Interviewer: The target is the Death-on-curing protein from Actinomycetes, or possibly one domain of it. Its sequence is: MTEYLDRDDVLVAGAAGVGVEFRVADYGLLDAAVARPQATAFGVDAYPDLFTKAAALLQFLVRNHALVDGNKRTAWAAAWTFLYLNGVELDPDVDVDDAENFINSVVTEGDSQLSELAPELRAFSSE

The starting antibody Fv is: VH: QVQLVQSGAEVKKPGASVKVSCKASGYTHTLYQINWVRQATGQGLEWMGGMLVKKGRTGYAQKFQGRVTMTTNTAISTAYMELSSLRSEDTAVYYCVRELYLPDGFIFYNAEVPWGQGTLVTVSS VL: QSVLTQPPSASGTPGQRVTISCSGSSSNIRLVGLSWYQQLPGTAPKLLIYSGSNRPSGVPDRFSGSKSGTSASLAIGGLQSEDEADYYCAAVESSLNPKIVFGGGTRLTVL

The two are predicted to dock like this:
């Protein structure tokens, strides 16, 4: 059974990554991000697998400024916390520049498909 | 600053069980992990196991598998470690440690790792 | 046996710099979440270094850590008599299940 993050989970993960400057700008957007991985359409999961769910969460947080600062860092932290809770390990040797380039591409690429983002996110796992 | 306060020293006979408590001075979010580490006199630190509070997910060191149970009561910010079938070599100081162990990467790190004061458990006939 | 190897002892005189090593005993150990702890006699361990080289608030800057591959090092500059303690490295074997590995410890004597 998939373990989902709630609002407080995202706040804890984001605060760990961002530090003392961590502040919420819009709780409505934060709650929308939190709910996104569980979204359904006509009773069917909108995002059926773990990496698509994680990518949906990450994309929303990167693009919608729920936080005053640190939206990218929180998006990365939340996505990998979700994956970690569901048995997926981030590669401990992750290349920081590759991760940064990926996150920046999510900001600048339009509404590109989660079908493209999910495999890219998976590539950072240690599987 | 979060402080972890453990229950007092215990004296037990071989074959008995002990349950050590560890109370945090403030709320411990469910993404934190509570680890238990012991240290026999004059020896090094030995990880016994840990628990991710959110899932109740436990990991026990192979040496203690089948003898140790770790639980929490989040309403009172208290973690417990119970060790059964005690032997004389279980005589040690038992510590609780609170950690936020997320994936190690450019975003995740844990700067605050409070330890309890330790609980001496003596097992003697 | 421990998968993290430390020298059992180290020594120095006040004002000197001392380095304590920590290395994986297996090629598969990555020193994930590498940390260093100081244990003064009769007390619980205290975090000195986390994530290889970061120093928590309140730890003097004369304590520094480094990590390369499966090896790590704690350096203590400007050695003081109160630095006499046991020092432990620790790492996470896998982040999926909380499994912490401690080094065997290094007893530092200040002469």
């Amino acid at each position: 059974m998939t373990e989902y993050l709630d609002r407080d989970d995202v706040l804890v993960a984001g605060a760990a990554g961002v530090g003392v400057e961590f502040r919420v700008a819009d709780y409505g957007l934060l709650d929308a991000a939190v709910a996104r991985p569980q979204a359904t359409a006509f009773g069917v999961d909108a995002y059926p697998d773990l990496f698509t769910k994680a990518a949906a969460l990450l994309q929303f947080l990167v693009r919608n400024h729920a936080l005053v600062d640190g939206n990218k860092r929180t998006a990365w932290a939340a996505a990998w916390t979700f994956l970690y809770l569901n048995g997926v390990e981030l590669d401990p040797d992750v290349d920081v520049d590759d991760a940064e380039n990926f996150i920046n591409s999510v900001v600048t690429e339009g509404d590109s498909q989660l079908s493209e983002l999910a495999p890219e996110l998976r590539a950072f796992s240690s599987e | 600053q979060v402080q972890l306060v453990q229950s007092g020293a215990e004296v037990k006979k071989p074959g008995a069980s002990v349950k050590v408590s560890c109370k945090a001075s403030g709320y411990t979010h469910t993404l934190y992990q509570i680890n238990w580490v012991r240290q026999a006199t004059g020896q090094g630190l030995e990880w016994m196991g840990g628990m991710l509070v959110k899932k109740g997910r436990t990991g026990y060191a192979q040496k203690f598998q089948g003898r140790v149970t770790m639980t929490t009561n989040t309403a009172i910010s208290t973690a417990y470690m119970e060790l059964s079938s005690l032997r004389s070599e279980d005589t040690a100081v038992y510590y609780c440690v609170r950690e936020l162990y997320l994936p190690d990467g450019f975003i995740f790190y844990n700067a605050e790792v409070p330890w309890g004061q330790g609980t001496l458990v003596t097992v003697s006939s | 046996q421990s998968v993290l190897t430390q020298p059992p002892s180290a020594s120095g005189t006040p004002g000197q710099r001392v380095t304590i090593s920590c290395s994986g005993s297996s090629s598969n150990i990555r020193l994930v979440g590498l940390s260093w702890y100081q244990q003064l006699p009769g007390t619980a361990p205290k975090l000195l270094i986390y994530s290889g080289s970061n120093r928590p608030s309140g730890v003097p800057d004369r304590f520094s850590g480094s990590k390369s591959g499966t090896s790590a090092s704690l350096a203590i500059g400007g050695l003081q008599s109160e630095d006499e303690a046991d020092y432990y490295c620790a790492a996470v074997e896998s982040s999926l299940n909380p499994k912490i590995v401690f080094g065997g410890g290094t007893r530092l004597t200040v002469l």

Where is the site?

Designer: It spans helical stretches at target D9 to G17 and R73 to L85, plus nearby loops, including G87 to V94. Numbering is sequential along each chain, without an antibody scheme. All structures and binding outcomes here are computed rather than measured.

Interviewer: I'm tempted to drop heavy D104→E. Would I miss a better binder?

Designer: D104, in CDR-H3, only grazes target L90. Keep the mutation: predicted binding improves, making this the parent, the best design so far. Glutamate also brushes target D91 and P92, while heavy K54 trades its salt bridge with target E3 for one with D6, and heavy F106 gains target A77. The benefit may be indirect.

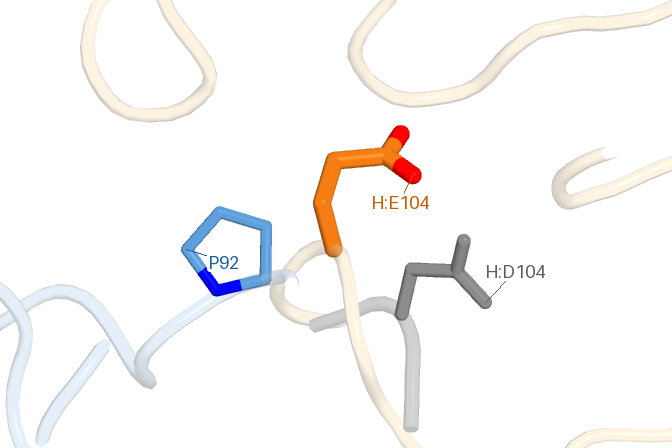
Heavy D104→E beside target P92, with the old side chain gray, the new one orange and target residues blue. Each close-up shows one of several predicted models, with close polar atoms joined by dashes; the text goes by what most predictions agree on, which may be fewer bonds.

Interviewer: Estimate whether light L96→P improves, impairs or maintains binding.

Designer: L96, in CDR-L3, rests against target Y84, G87 and E89. Proline likely impairs binding greatly, so the parent stays. It makes no lasting contact, and the pose shifts. Its ring probably lacks leucine's reach and may constrain the loop.

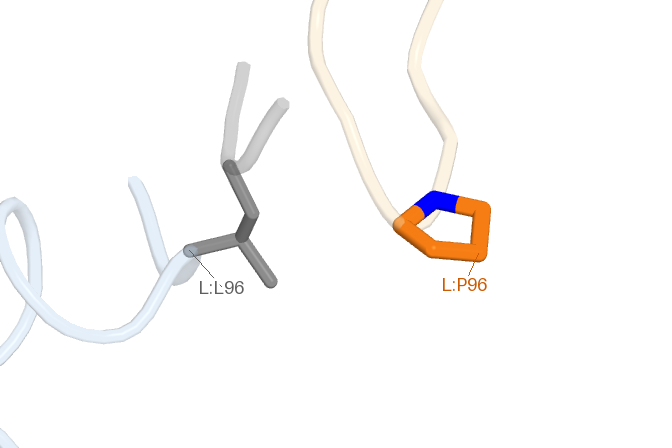
Light L96→P, with the old binder laid onto the new pose and no target residue close enough to draw.

Interviewer: What happens with heavy Y101→F?

Designer: Y101, in CDR-H3, lies against target Y84 and L85. Predicted binding is roughly unchanged, so tyrosine stays. Phenylalanine touches the same residues, suggesting the hydroxyl adds little.

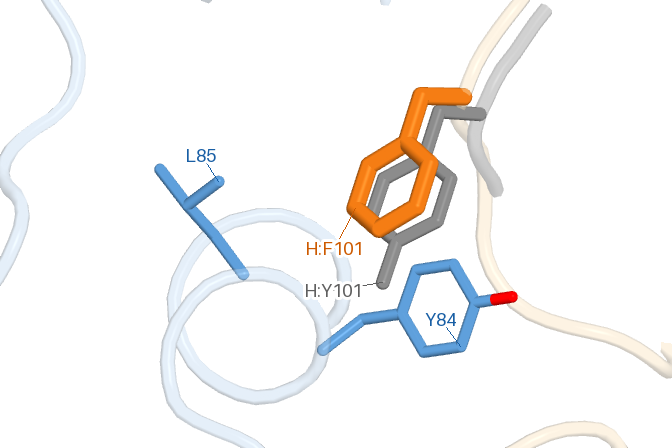
Heavy Y101→F with target Y84 and L85.

Interviewer: Would skipping heavy K55→V with light S95→G mean missing a better binder?

Designer: K55, in CDR-H2, contacts target E3 and L85. S95, in CDR-L3, touches target Y84, hydrogen-bonds to it through backbone, and also bonds to E89. Yes, the pair is predicted to bind better and becomes the parent. Valine keeps lysine's partners, and glycine makes backbone hydrogen bonds with Y84 and E89. The pose shifts, bringing heavy L52 onto Y84 and L85. That nonpolar packing may help, but neither mutation can be credited separately.

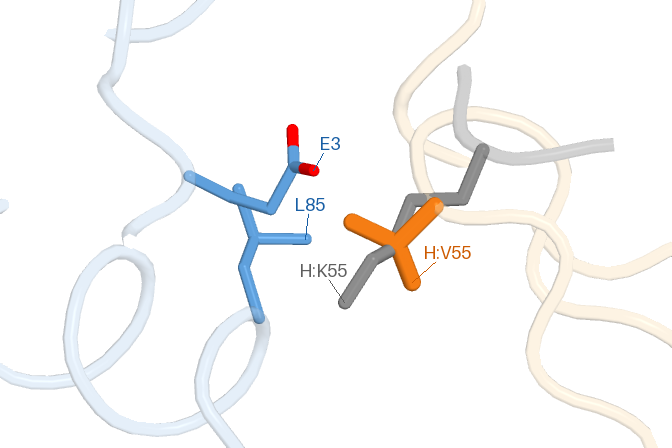
Heavy K55→V with target E3 and L85.

Interviewer: What's your estimate for heavy L31→G with light G95→R?

Designer: L31, in CDR-H1, covers target D9, V12, T81 and L85, and G95 makes those backbone bonds. Predicted binding falls sharply, so neither is kept. Glycine merely skims D9, arginine hardly reaches E89, and the pose moves. Stripping away a hydrophobic side chain or disturbing the backbone bonds could each be responsible.

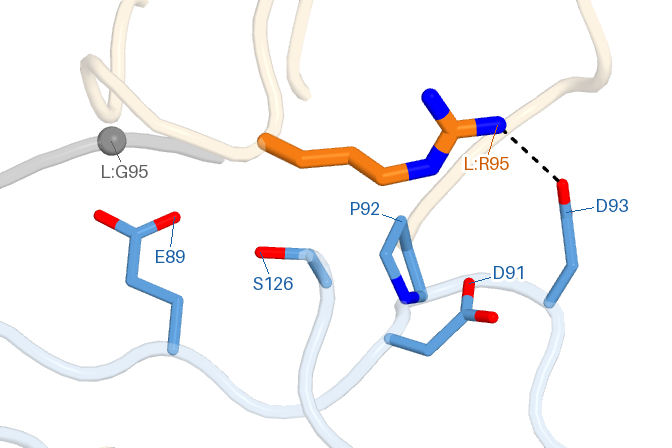
Light G95→R near target E89, D91, P92 and D93, with the old binder laid onto the new pose.

Interviewer: What if we go with heavy R57→S and light P98→F?

Designer: R57, in CDR-H2, hydrogen-bonds to the backbone of target Y84 and L85, while P98, in CDR-L3, just brushes Y84. Modelled binding gets much weaker, and the parent stands. Phenylalanine packs against Y84, but serine loses hold of the target, and light G95 loses its Y84 bond. Serine is probably too short to replace arginine, though either mutation could contribute.

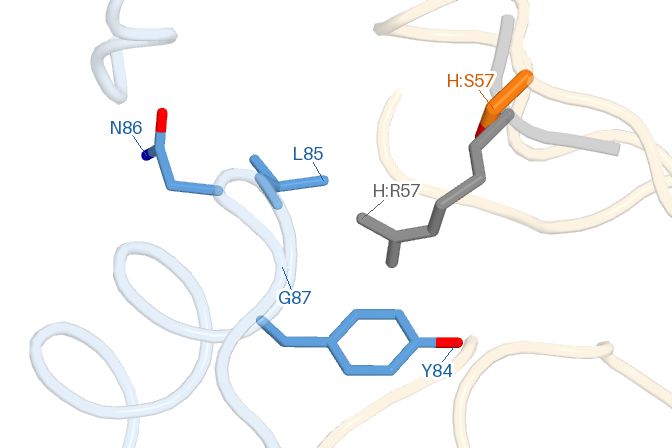
Heavy R57→S with target Y84, L85, N86 and G87.

Interviewer: Suppose I drop heavy K54→T with heavy P103→I. Am I missing anything?

Designer: K54, in CDR-H2, forms a salt bridge with target D9 and touches L85. P103, in CDR-H3, nestles against target W80, T81, Y84 and L90. No, drop them: predicted binding declines steeply. No reliable pose emerges, so there are no new contacts to interpret. Threonine cannot make a salt bridge, but this step doesn't separate the mutations.

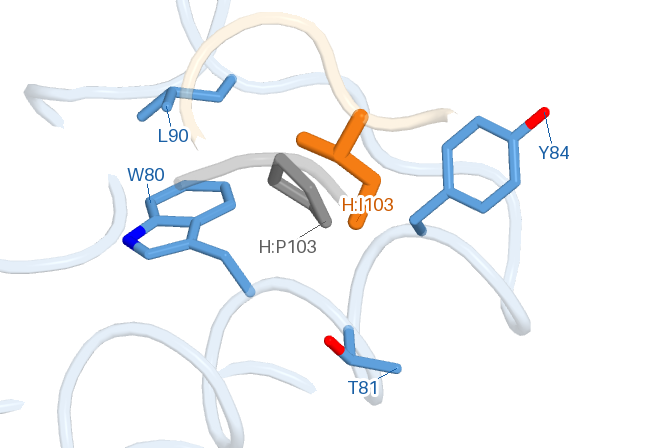
Heavy P103→I with target W80, T81, Y84 and L90.

Interviewer: Do light I29→Y and light L96→Y together improve, impair or maintain binding?

Designer: I29, in CDR-L1, has no stable contact, while L96 now lies along target Y84, G87, V88 and E89. They likely impair it severely and are left behind. Y29 still finds no partner, Y96 retains only G87, and light G95 loses its Y84 bond. The ring at 96 may fit poorly, although Y29 could share the blame.

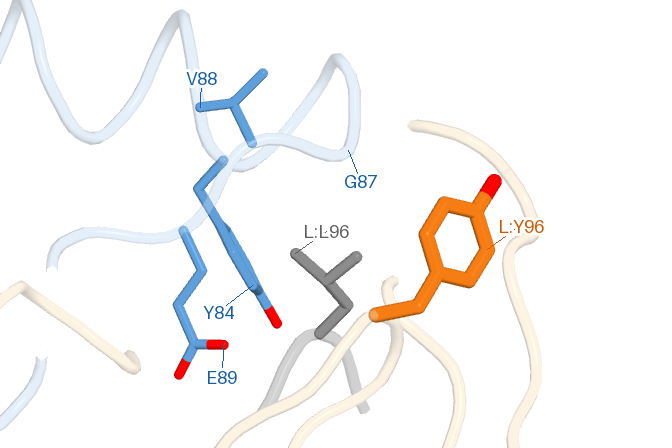
Light L96→Y with target Y84, G87, V88 and E89.

Interviewer: What happens with light L96→R?

Designer: It replaces that same leucine along target Y84 and G87 to E89. Predicted binding gets weaker, so leucine stays. Arginine touches G87 and hydrogen-bonds to its backbone, but the other contacts go, as does light G95's bond to Y84. A new polar bond apparently cannot replace leucine's broader fit.

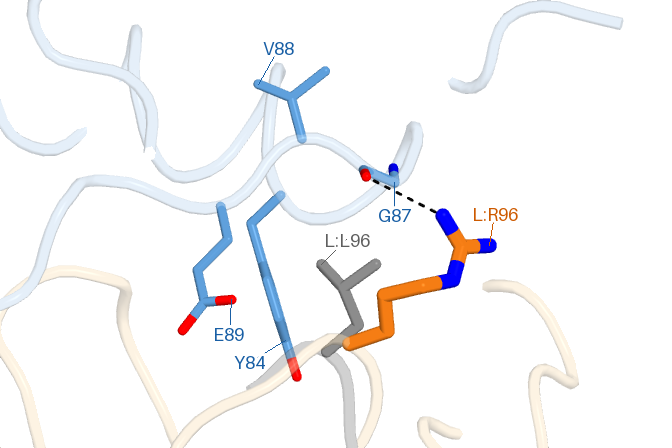
Light L96→R with target Y84, G87, V88 and E89.

Interviewer: Heavy Y101→F comes up again on this parent. Would dropping it cost me a better binder?

Designer: Here Y101 only grazes target Y84. No, it's predicted to bind about the same and isn't adopted. Phenylalanine settles against Y84, while heavy R57 loses its bond to the target L85 backbone. Again, the hydroxyl seems dispensable.

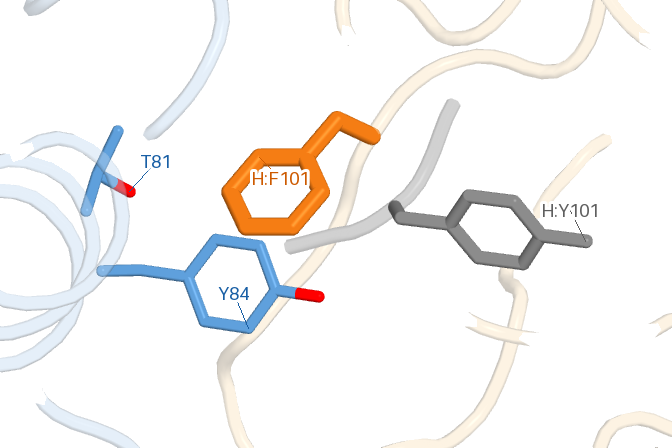
Heavy Y101→F with target T81 and Y84.

Interviewer: How do you rate light L96→W with light P98→F?

Designer: L96 spans target Y84 and G87 to E89, and P98 lightly touches Y84. The pair likely impairs binding badly, so the parent remains. Tryptophan contacts G87 and makes a backbone hydrogen bond with E89, while phenylalanine only skims Y84. Heavy Q33 gains a bond to Y84, but heavy P103 and light G95 lose their hold on it. Two large rings may distort CDR-L3, though their effects can't be separated.

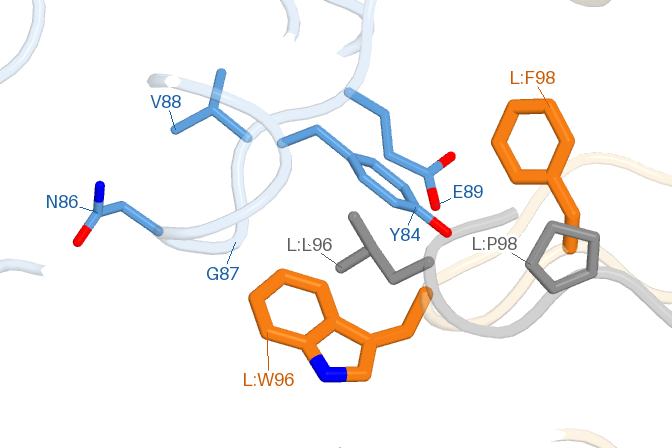
Light L96→W and light P98→F with target Y84, G87, V88 and E89.

Interviewer: And if we go with heavy P103→I alone?

Designer: The proline sits against target W80, T81, Y84 and L90. Predicted binding hardly changes, and proline stays. Isoleucine keeps only W80, but heavy F106 gains target V96 and E100, and heavy I107 gains R73, perhaps compensating. This points to heavy K54→T, alone or in combination, as the cause of the earlier pair's decline.

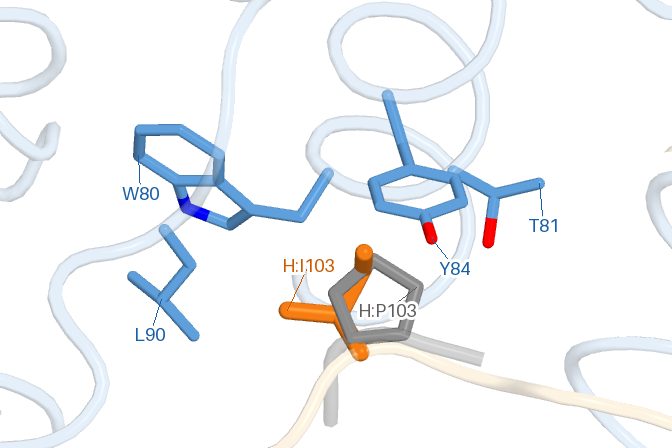
Heavy P103→I with target W80, T81, Y84 and L90.

Interviewer: I'm inclined to leave out heavy E104→V. Would I miss a better binder?

Designer: In this parent, E104 leans on target W76. Yes, keep it: predicted binding improves, and it becomes the parent. Valine makes a backbone hydrogen bond with W76 and packs against A77 and W80. Heavy F106 also gains target V96, although heavy P103 leaves W80 and light G95 loses its Y84 bond. This nonpolar patch probably suits a compact hydrophobic side chain better than either acid.

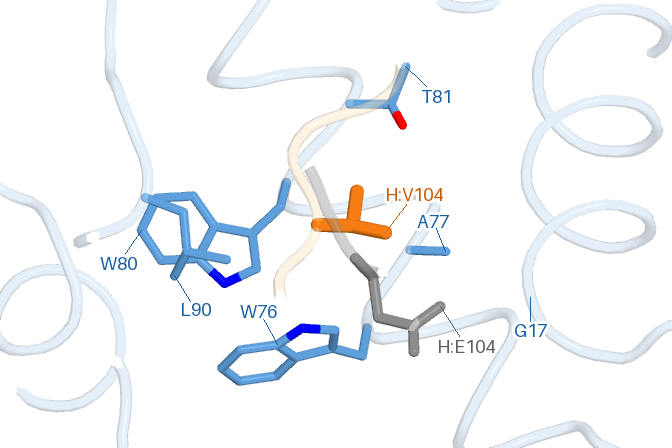
Heavy E104→V with target W76, A77, W80 and nearby residues.

Interviewer: Estimate the effect of heavy F108→Y.

Designer: F108, in CDR-H3, makes no persistent target contact. Tyrosine likely maintains binding and isn't carried forward. It brushes target A16 while heavy Y109 loses that contact, so little seems gained overall.

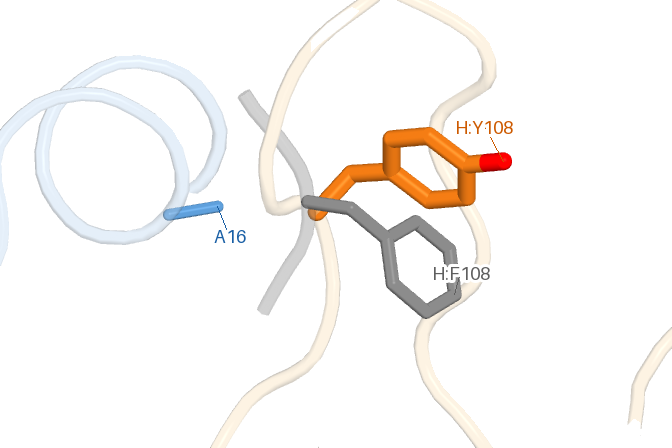
Heavy F108→Y beside target A16.

Interviewer: What does heavy E99→M do to binding?

Designer: E99, also in CDR-H3, doesn't steadily touch the target. Predicted binding stays about level, so the parent is unchanged. Methionine makes no contact either, which probably explains the indifference, although heavy Y101 slips off target Y84.

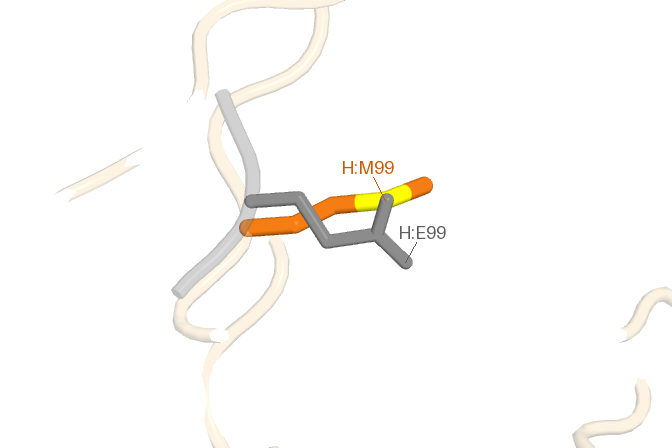
Heavy E99→M, with no target residue close enough to draw.

Interviewer: Could I drop light L96→S without missing a better binder?

Designer: L96 currently contacts target Y84, G87 and E89. Drop it: predicted binding is far weaker. Serine scarcely reaches Y84, and a new salt bridge between light R30 and target D93 doesn't make up for it. Serine is probably too small and polar to cover this surface.

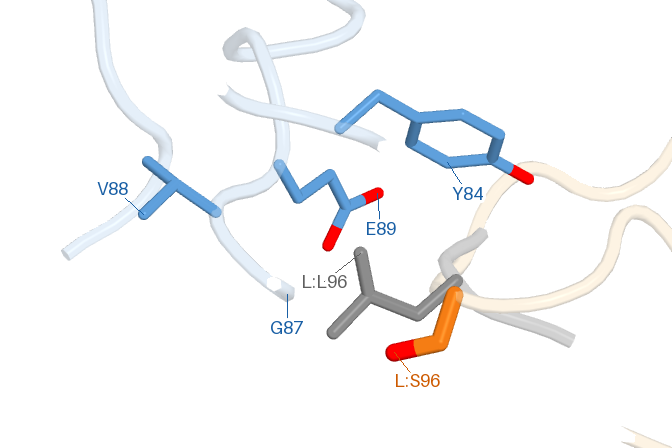
Light L96→S with target Y84, G87, V88 and E89.

Interviewer: Which design is best overall?

Designer: The one carrying heavy K55→V, heavy D104→V (by way of glutamate) and light S95→G. It's predicted to bind far better than the start, with a confidently modelled interface. Its sequence is: VH: QVQLVQSGAEVKKPGASVKVSCKASGYTHTLYQINWVRQATGQGLEWMGGMLVKVGRTGYAQKFQGRVTMTTNTAISTAYMELSSLRSEDTAVYYCVRELYLPVGFIFYNAEVPWGQGTLVTVSS VL: QSVLTQPPSASGTPGQRVTISCSGSSSNIRLVGLSWYQQLPGTAPKLLIYSGSNRPSGVPDRFSGSKSGTSASLAIGGLQSEDEADYYCAAVESGLNPKIVFGGGTRLTVL

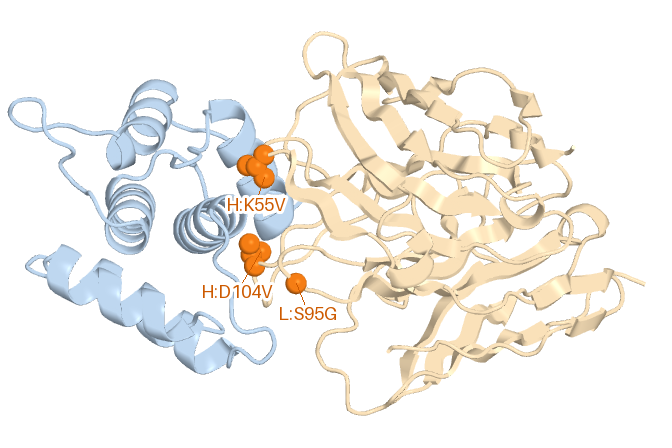
The final complex, with the target pale blue, the binder pale orange and side chains that differ from the start as orange spheres.

Interviewer: So what does this target want from a binder?

Designer: The predictions favor nonpolar packing around target Y84 and L85, supported by polar contacts. Heavy L52, V55, Y101 and P103 cover that area, and heavy Q33 and R57 supply hydrogen bonds. Heavy 104 does best with valine against target A77 and W80, while heavy F106 covers W76, V96 and A99. Light 96 wants leucine across target Y84, G87 and E89; proline, serine and arginine each weaken predicted binding.

On less direct evidence from paired mutations, the predictions favor keeping hydrophobic heavy L31 over target V12, positive heavy K54 beside D9, long heavy R57 and small light G95, and avoiding large rings at light 96 and 98. The swaps tried singly at heavy 99, 101, 103 and 108 are tolerated but bring no predicted gain.